Predicted effects of nanobody mutations at the helical face of a Thermofilum DUF2250 domain-containing protein

A tyrosine near the C-terminal end of the target, presenting its aromatic ring to the binder, is the most distinctive residue of this site. The target is a DUF2250 domain-containing protein from Thermofilum, and the binder is a nanobody of 126 residues. Every structure and every binding effect described here is computed; nothing has been measured, and whether any design really binds is unknown.

Target sequence: MEELEKILKRNDAESTLILDVLRALTVFGGSLWLSELGDAISRVRLGETGYVFDEKAVLKALKKLSSLGVVSLEEKVRASDKASGEKDFLIRLVSEEARRLLLGDPVINNYYSSIAKQGF
Starting nanobody sequence: QVQLQESGGGLVQAGGSLRLSCAASGNISSIVLTGWYRQAPGKERELVASINDAGFPEYADSVKGRFTISRDNAKNTVYLQMNSLKPEDTAVYYCAAFVVTYAGPGSRTKLVRAYWGQGTQVTVSS

The predicted pose of the binder on its target:
């Protein structure tokens, strides 16, 4: 937990990506497939990301979060238009302490304000 | 499916208070945000207040300091405490719940959908 807080105080590309992953997980019910993560981050930030989604950087961030016990990352088969499904990684937010760090996050609050104002 | 039932509206003198309730039932674990809206005759519906699943509230400027939104998780009910009511607060008040769901079978895109109550009238006389 202290290690996550130290990471989030950095103002670099990795710490920004880690925070956006946590934001997207928080907004979207505590779990996301890796394949939907880029779109989920973009939606939470209302399309205003300052970086290009890079799968290698994302996997590195997820492995770091997993090693800290903040997320779980499991390869699974998910439902798709294929009868046998598709392989993907399921990301789950598993740390209540990390969830509490996102309370009052201005990006999350701005997202909720936006959807509330649309009424849809 | 989420069902919402508003209650607590009525007629009140200016300066008075009312508390609106929005009781939710059905698949309520997926609700991420609940909002109170109002619509006066001849006007567009406007957001009054919202509260997310973490308990963070937001308010329209016109009601800040006078209205308080809160949630009782045990009763699955969101309240709007309305104090220092003014005639311009007269409107039908609607509750809306915003739910995270997948777009359809086999979809990997989560959506936010809104469910609405039927509304409750608030009338503030001068």
């Amino acid at each position: 937990m202290e290690e996550l807080e130290k990471i989030l105080k950095r103002n670099d590309a990795e710490s920004t990506l880690i925070l956006d992953v946590l934001r997207a997980l928080t907004v979207f019910g505590g779990s996301l497939w890796l394949s939907e993560l880029g779109d989920a981050i973009s939606r939470v930030r209302l399309g205003e990301t300052g970086y290009v989604f890079d799968e290698k950087a994302v996997l590195k961030a997820l492995k770091k979060l997993s090693s800290l016990g903040v997320v779980s990352l499991e390869e699974k088969v998910r439902a798709s238009d294929k009868a046998s499904g598709e392989k993907d990684f399921l990301i789950r937010l598993v740390s209540e302490e990390a969830r509490r760090l996102l309370l009052g996050d201005p990006v999350i609050n701005n997202y909720y304000s936006s959807i509330a104002k649309q009424g849809f | 499916q989420v069902q919402l039932q508003e209650s607590g509206g009525g007629l009140v003198q200016a300066g008075g208070s009312l508390r609106l309730s929005c009781a939710a039932s059905g698949n309520i674990s997926s609700i991420v945000l609940t909002g109170w809206y109002r619509q006066a005759p001849g006007k567009e519906r406007e957001l009054v207040a919202s509260i997310n699943d973490a308990g963070f509230p937001e308010y329209a400027d016109s009601v800040k300091g006078r209205f308080t939104i809160s949630r009782d998780n045990a009763k699955n009910t969101v309240y709007l405490q309305m104090n220092s009511l003014k005639p311009e607060d007269t409107a039908v008040y609607y509750c809306a719940a915003f739910v995270v769901t997948y777009a359809g079978p086999g979809s990997r895109t989560k959506l936010v959908r809104a469910y609405w109550g039927q509304g409750t009238q608030v009338t503030v006389s001068s």

Both chains are numbered sequentially from their first residue, not by an antibody scheme. The tyrosine is Tyr112 of the target. In the starting model, the binder's Val32 and Leu33 (CDR1) and Asn52 (CDR2) pack against it, while Phe98 (CDR3) lies on the neighbouring Ile115, Ala116 and Gly119. Further along CDR3, Val100 and Lys110 meet target Phe28, and Arg108 sits close to target Arg78, a residue of like charge. Each design below is compared with the baseline, the best design so far by prediction.

1. Design 1 combines p.Thr101Val and p.Gly106Tyr, both in CDR3, and shows a predicted gain over the starting nanobody, so it becomes the baseline. Residue 101 has no steady target contact before or after. Gly106 just reaches target Ala79, whereas Tyr106 packs against the loop formed by Ala79, Ser80 and Asp81. The larger aromatic side chain probably helps by covering a surface that glycine leaves open, although the two mutations are not separated here.

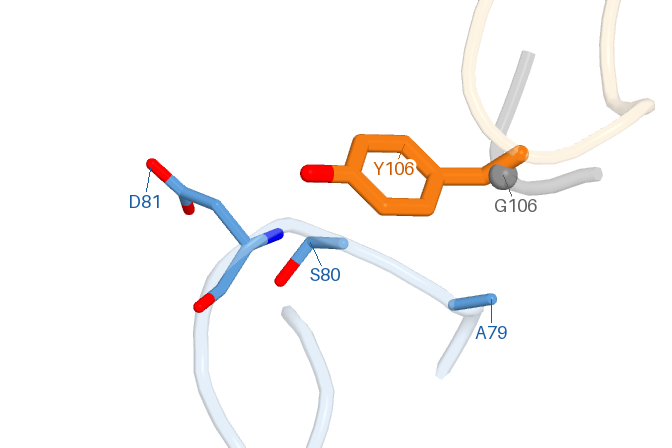
Close-up of p.Gly106Tyr, with the old side chain in gray, the new one in orange and target residues Ala79, Ser80 and Asp81 in blue. Each close-up shows one of several predicted models, with close polar atoms joined by dashes; the text goes by what most predictions agree on, which may be fewer bonds.

2. Design 2 carries p.Asn52Ser in CDR2, and computed binding goes up; this mutation is carried forward into the baseline. Asn52 packs on target Tyr112 and hydrogen-bonds to target Asn109. Ser52 keeps the tyrosine contact but loses the hydrogen bond, and the binder's Trp116 no longer packs on target Gly119. The listed contacts therefore do not explain the improvement.

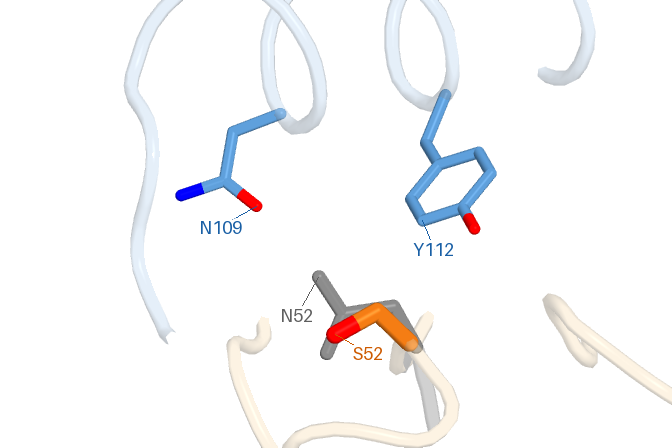
Close-up of p.Asn52Ser with target residues Asn109 and Tyr112.

3. Design 3 brings together p.Asp53Met in CDR2 with p.Arg108Gln and p.Lys110Leu in CDR3. It is expected to reduce affinity by a large margin, and the baseline stands. Asp53 only grazes target Tyr112, and Met53 has no steady contact. Arg108 forms a salt bridge with target Glu86 that Gln108 does not, though packing on Arg78 remains. Leu110 still packs on target Phe28 but gives up the side-chain hydrogen bonds that Lys110 makes to Ser31 and to the backbone of Phe28. Loss of charged and polar contacts is a likely contributor, but the three mutations cannot be ranked. New contacts from binder Tyr102 to target Glu36 do not compensate in the prediction.

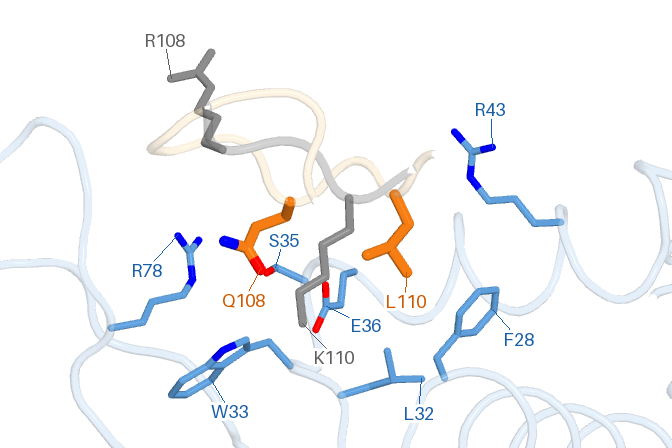
Close-up of p.Lys110Leu and p.Arg108Gln, the old binder laid onto the new pose, with target residues Phe28, Leu32, Trp33, Ser35, Glu36, Arg43 and Arg78.

4. Design 4 pairs p.Phe98Ile with p.Arg108Lys, both in CDR3, and is predicted to diminish binding severely; it is set aside. Phe98 packs on target Ile115, while Ile98 packs on Phe120 instead. Lys108 loses the salt bridge with target Glu86 and packs on Ser35 and Arg78, still close to the like charge of Arg78. The smaller, non-aromatic isoleucine may fill the Ile115 region less well, but the lysine could also contribute.

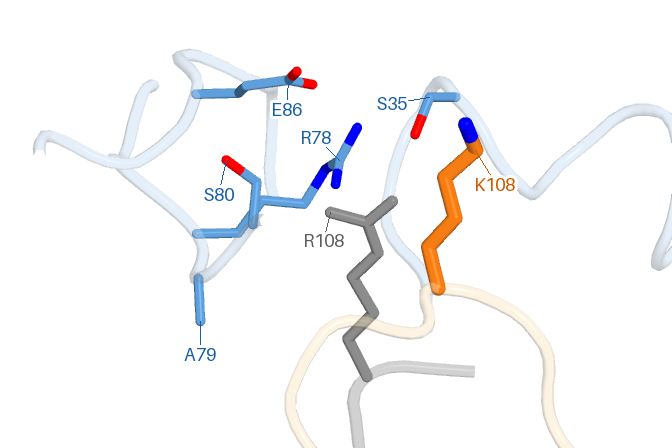
Close-up of p.Arg108Lys with target residues Ser35, Arg78, Ala79, Ser80 and Glu86.

5. Design 5 joins p.Phe56Leu and p.Glu58Asp in CDR2 to p.Thr109Ile in CDR3, with a predicted loss, so the baseline is unchanged. Phe56 packs on target Gly104, which Leu56 only brushes. Glu58 hydrogen-bonds to target Ser113 and forms a salt bridge with Lys117; Asp58 keeps neither. Residue 109 touches Glu36 and Arg43 lightly in both models. The shorter acid at position 58 may fall short of its partners, but the combination leaves the blame shared.

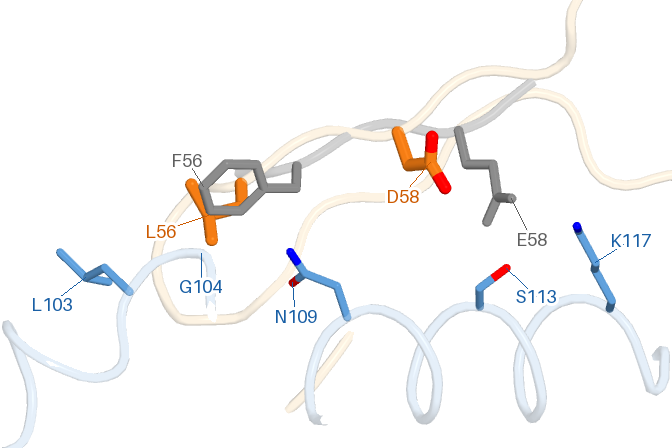
Close-up of p.Phe56Leu and p.Glu58Asp with target residues Leu103, Gly104, Asn109, Ser113 and Lys117.

6. Design 6 changes three CDR2 residues, p.Ser52Asp, p.Ala54Val and p.Phe56Leu, and is predicted to boost binding, becoming the baseline. The modelled pose shifts. Asp52 now forms a salt bridge with target Arg99, as does the unchanged Asp53; Val54 packs on Arg99, and Leu56 on Arg99 and Arg100. Glu58 hydrogen-bonds to the backbone of target Gly104. In exchange, CDR1 gives up ground: Val32 loses its packing on Tyr112, and Leu33 its packing on Ile115 and Ala116. Opposite charges meeting at Arg99 plausibly favor the new arrangement, though no single mutation can take the credit.

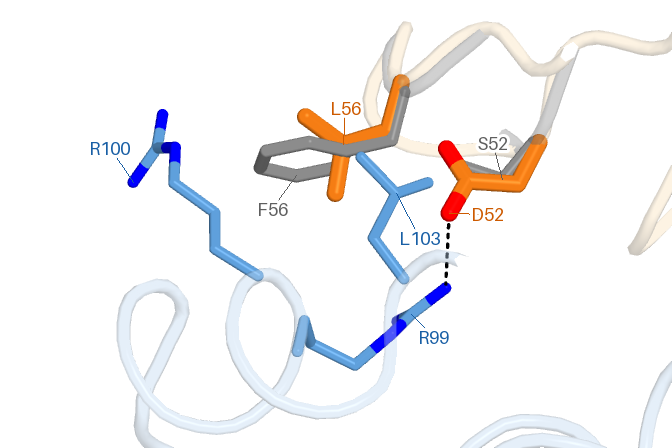
Close-up of p.Phe56Leu and p.Ser52Asp, the old binder laid onto the new pose, with target residues Arg99, Arg100 and Leu103.

7. Design 7 contains p.Asp53Pro and p.Pro57Leu in CDR2 and p.Arg108Tyr in CDR3; computed binding goes down, and the mutations are not kept. Pro53 has no steady contact where Asp53 has a salt bridge with target Arg99. Residue 57 barely meets Leu103 either way. Tyr108 packs on target Trp33, Glu36 and Arg78 and hydrogen-bonds to Ser35, but it cannot replace the salt bridge between Arg108 and Glu36. Losing two charge pairs is a reasonable explanation, without showing which matters more.

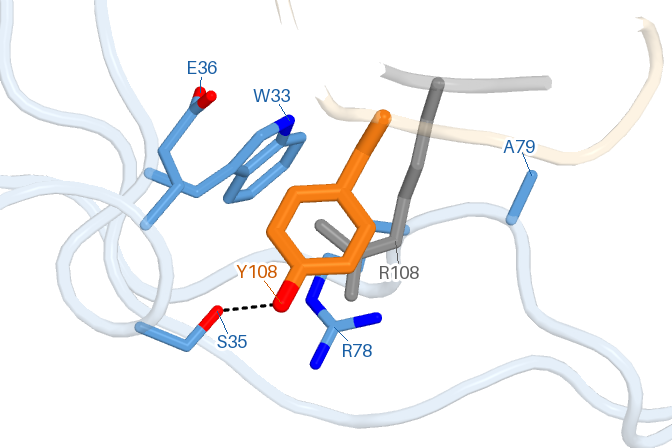
Close-up of p.Arg108Tyr with target residues Trp33, Ser35, Glu36, Arg78 and Ala79.

8. Design 8 tests p.Leu56Phe in CDR2 with p.Leu111Glu in CDR3, and predicted affinity stays about level; the baseline is retained. Phe56 packs on target Arg99 and Arg100 as Leu56 does, and adds Leu103. At position 111, both leucine and glutamate make only light contact with Phe28 and Arg43. The similar contacts fit the flat result, since either hydrophobic side chain seems able to cover the two arginines.

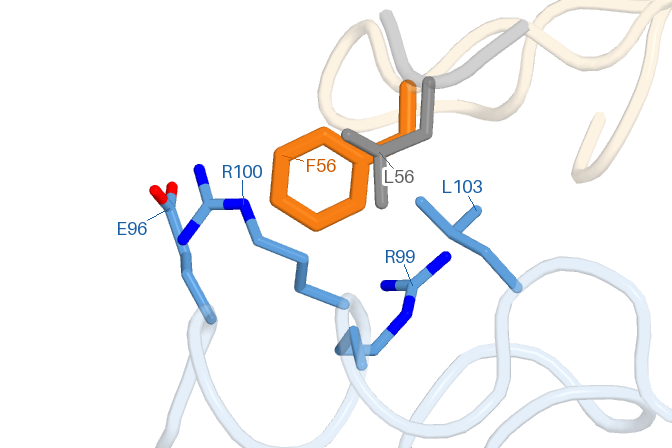
Close-up of p.Leu56Phe with target residues Glu96, Arg99, Arg100 and Leu103.

9. Design 9 introduces two arginines into CDR3, p.Tyr102Arg and p.Lys110Arg, for a predicted gain, and it replaces the baseline. Tyr102 has no steady contact, but Arg102 forms a salt bridge with target Glu36. Lys110 packs on Phe28 and hydrogen-bonds to Ser31; Arg110 gives up those hydrogen bonds, packs on Phe28, Leu32 and Glu36, and also forms a salt bridge with Glu36. Added positive charge beside this acid probably helps, with the two contributions unresolved.

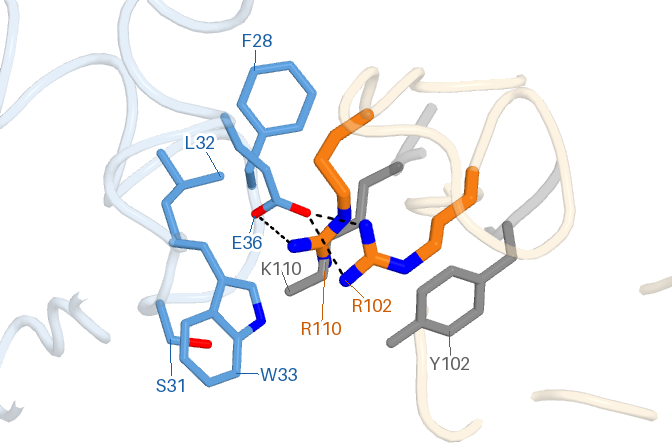
Close-up of p.Lys110Arg and p.Tyr102Arg with target residues Phe28, Ser31, Leu32, Trp33 and Glu36.

10. Design 10 couples p.Asp53Tyr in CDR2 with p.Phe98Gly in CDR3. A large predicted loss follows, leaving the baseline in place. Tyr53 only grazes target Thr26 and lacks the salt bridge that Asp53 makes with Arg99; nearby, Val54 also stops packing on Arg99. Phe98 packs on Tyr112, Ile115 and Ala116, whereas Gly98 has no steady contact. The removal of a large aromatic side chain and of a charge pair could each contribute.

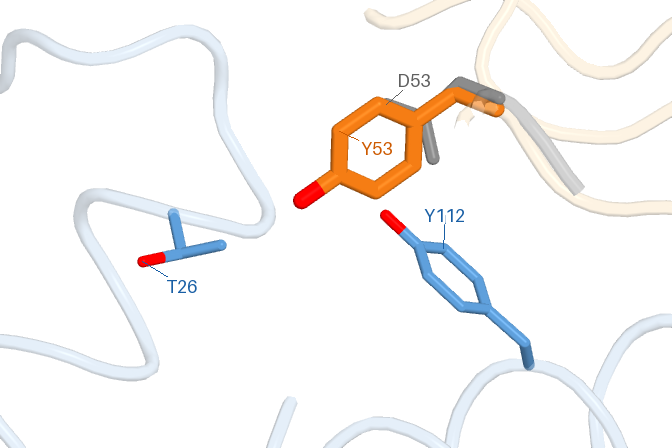
Close-up of p.Asp53Tyr, the old binder laid onto the new pose, with target residues Thr26 and Tyr112.

11. Design 11 places p.Phe98Ile beside p.Arg108Asn in CDR3 and is expected to reduce affinity greatly; neither mutation is adopted. Ile98 still packs on target Tyr112 and Ile115 but no longer on Ala116. Asn108 keeps the hydrogen bond to Ser35, yet loses the salt bridge with Glu36 and the packing on Ser35, Glu36 and Arg78. Both replacements are smaller, which may leave the surface less well covered, but their effects remain mixed.

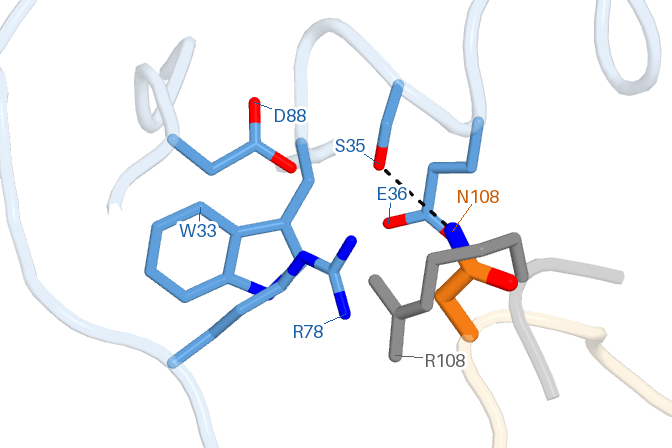
Close-up of p.Arg108Asn with target residues Trp33, Ser35, Glu36, Arg78 and Asp88.

12. Design 12 has p.Pro57Arg in CDR2 and p.Arg108Lys in CDR3, and no real change in binding is predicted, so the baseline remains. Residue 57 barely meets target Leu103 in either form. Lys108 loses the salt bridge with Glu36 and the hydrogen bond to Ser35, while still packing on Ser35 and Arg78. Retaining a long, positively charged side chain may be enough here.

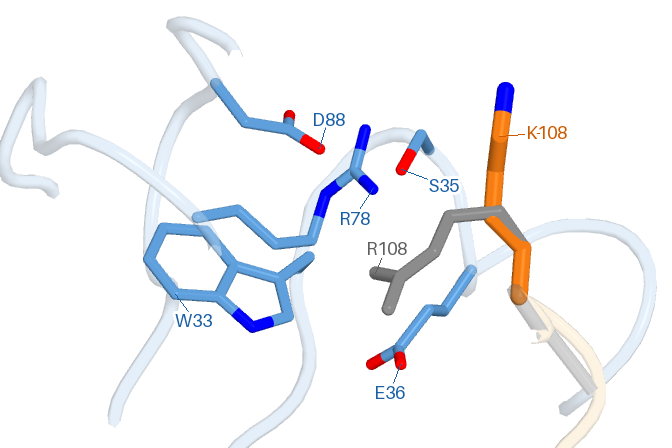
Close-up of p.Arg108Lys with target residues Trp33, Ser35, Glu36, Arg78 and Asp88.

13. Design 13 makes the single CDR3 mutation p.Tyr106Phe, with computed binding essentially unchanged and the baseline kept. Both side chains pack on target Ala79, Ser80 and Asp81. The two differ only by a hydroxyl group, so the aromatic ring appears to supply whatever this position offers.

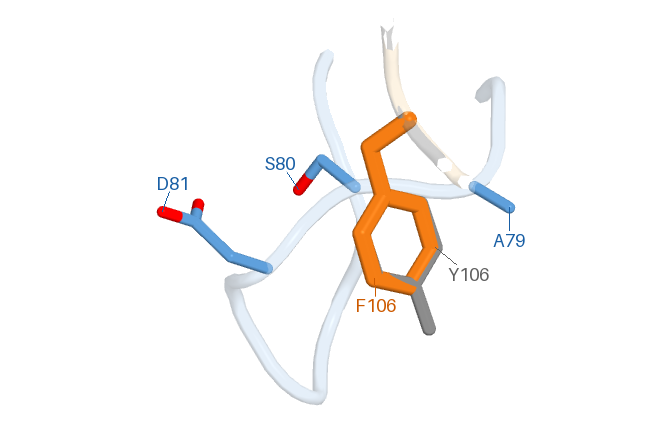
Close-up of p.Tyr106Phe with target residues Ala79, Ser80 and Asp81.

14. Design 14 substitutes p.Val32Thr in CDR1, and predicted affinity holds steady; the baseline is not replaced. Val32 lightly touches target Val27, Phe28, Gly29 and Tyr112, and Thr32 keeps all but Phe28. With so little contact at stake, the tolerance for a more polar side chain of similar size is unsurprising.

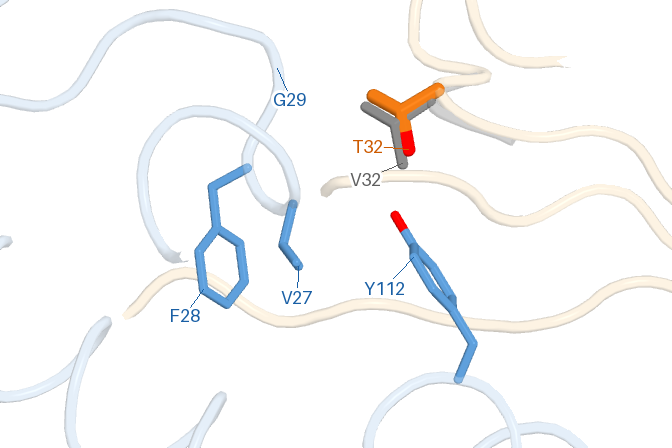
Close-up of p.Val32Thr with target residues Val27, Phe28, Gly29 and Tyr112.

15. Design 15 extends the CDR2 acid with p.Asp53Glu, and the prediction is again neutral, so the baseline carries on. Asp53 and Glu53 both form a salt bridge with target Arg99. Keeping the negative charge probably matters more than the exact length of the side chain.

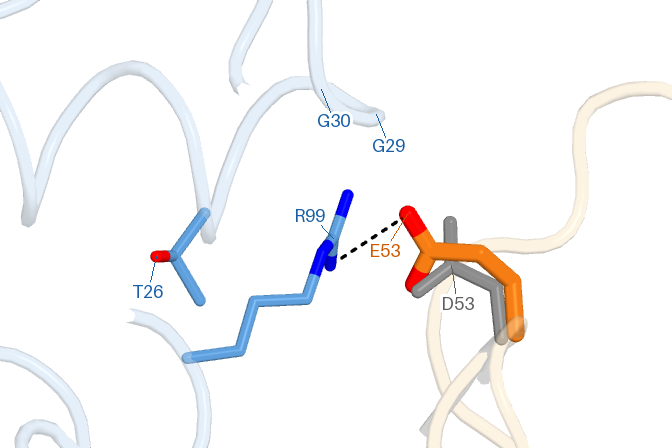
Close-up of p.Asp53Glu with target residues Thr26, Gly29, Gly30 and Arg99.

16. Design 16 combines p.Tyr106Gly and p.Arg110Lys in CDR3, and binding is predicted to be about the same; the baseline is unaltered. Gly106 loses all steady contact with the loop at Ala79, Ser80 and Asp81. Lys110 exchanges the salt bridge with Glu36 for hydrogen bonds to the backbone of Phe28 and Ser31, while keeping its packing on Phe28 and Leu32. Those hydrogen bonds may offset part of what is lost, but the contacts alone do not settle why the result is level.

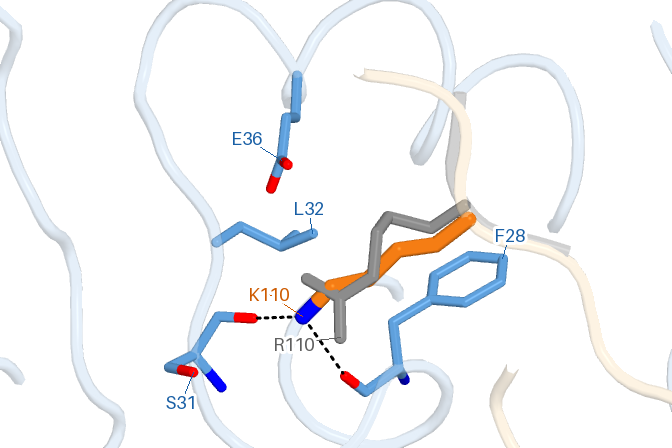
Close-up of p.Arg110Lys with target residues Phe28, Ser31, Leu32 and Glu36.

The overall best is Design 9, with a large predicted gain over the starting nanobody. It differs from the start by p.Asn52Asp, p.Ala54Val, p.Phe56Leu, p.Thr101Val, p.Tyr102Arg, p.Gly106Tyr and p.Lys110Arg.

Final nanobody sequence: QVQLQESGGGLVQAGGSLRLSCAASGNISSIVLTGWYRQAPGKERELVASIDDVGLPEYADSVKGRFTISRDNAKNTVYLQMNSLKPEDTAVYYCAAFVVVRAGPYSRTRLVRAYWGQGTQVTVSS

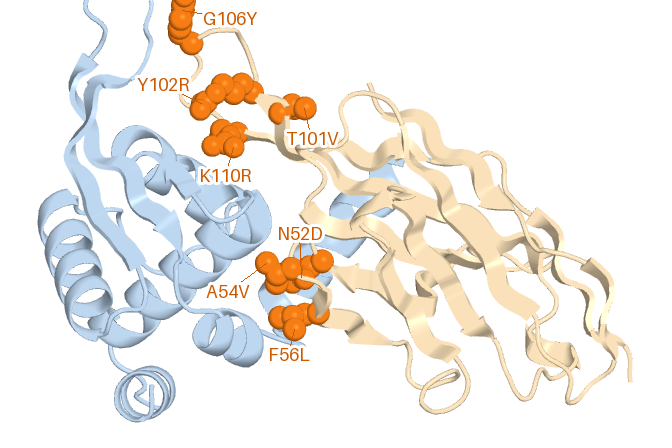
The whole final complex, with the target in pale blue, the binder in pale orange and the side chains that differ from the start as orange spheres.

The predictions favor a binder that matches this target's charges around an aromatic anchor. Position 98 calls for phenylalanine against Tyr112, Ile115 and Ala116: isoleucine and glycine appear only in designs with large predicted losses, always beside another mutation. In CDR2, an acid at position 53 suits Arg99, and aspartate and glutamate serve equally well; methionine, proline and tyrosine occur only in losing combinations. Aspartate at 52 adds a second acid, while leucine or phenylalanine at 56 can cover Arg99 and Arg100. Glutamate at 58 is best kept, since its one replacement, aspartate, came with a predicted loss in a mixed design.

Around Glu36, positive side chains at 102, 108 and 110 are favored. Lysine seems acceptable at 108 and 110, whereas the uncharged replacements tried there all belong to losing combinations. An aromatic residue at 106 covers the Ala79 to Asp81 loop, but its value is uncertain because glycine was tolerated alongside p.Arg110Lys. Position 32 is permissive. The main things to avoid are shrinking residue 98 and removing the charges that face Arg99 and Glu36.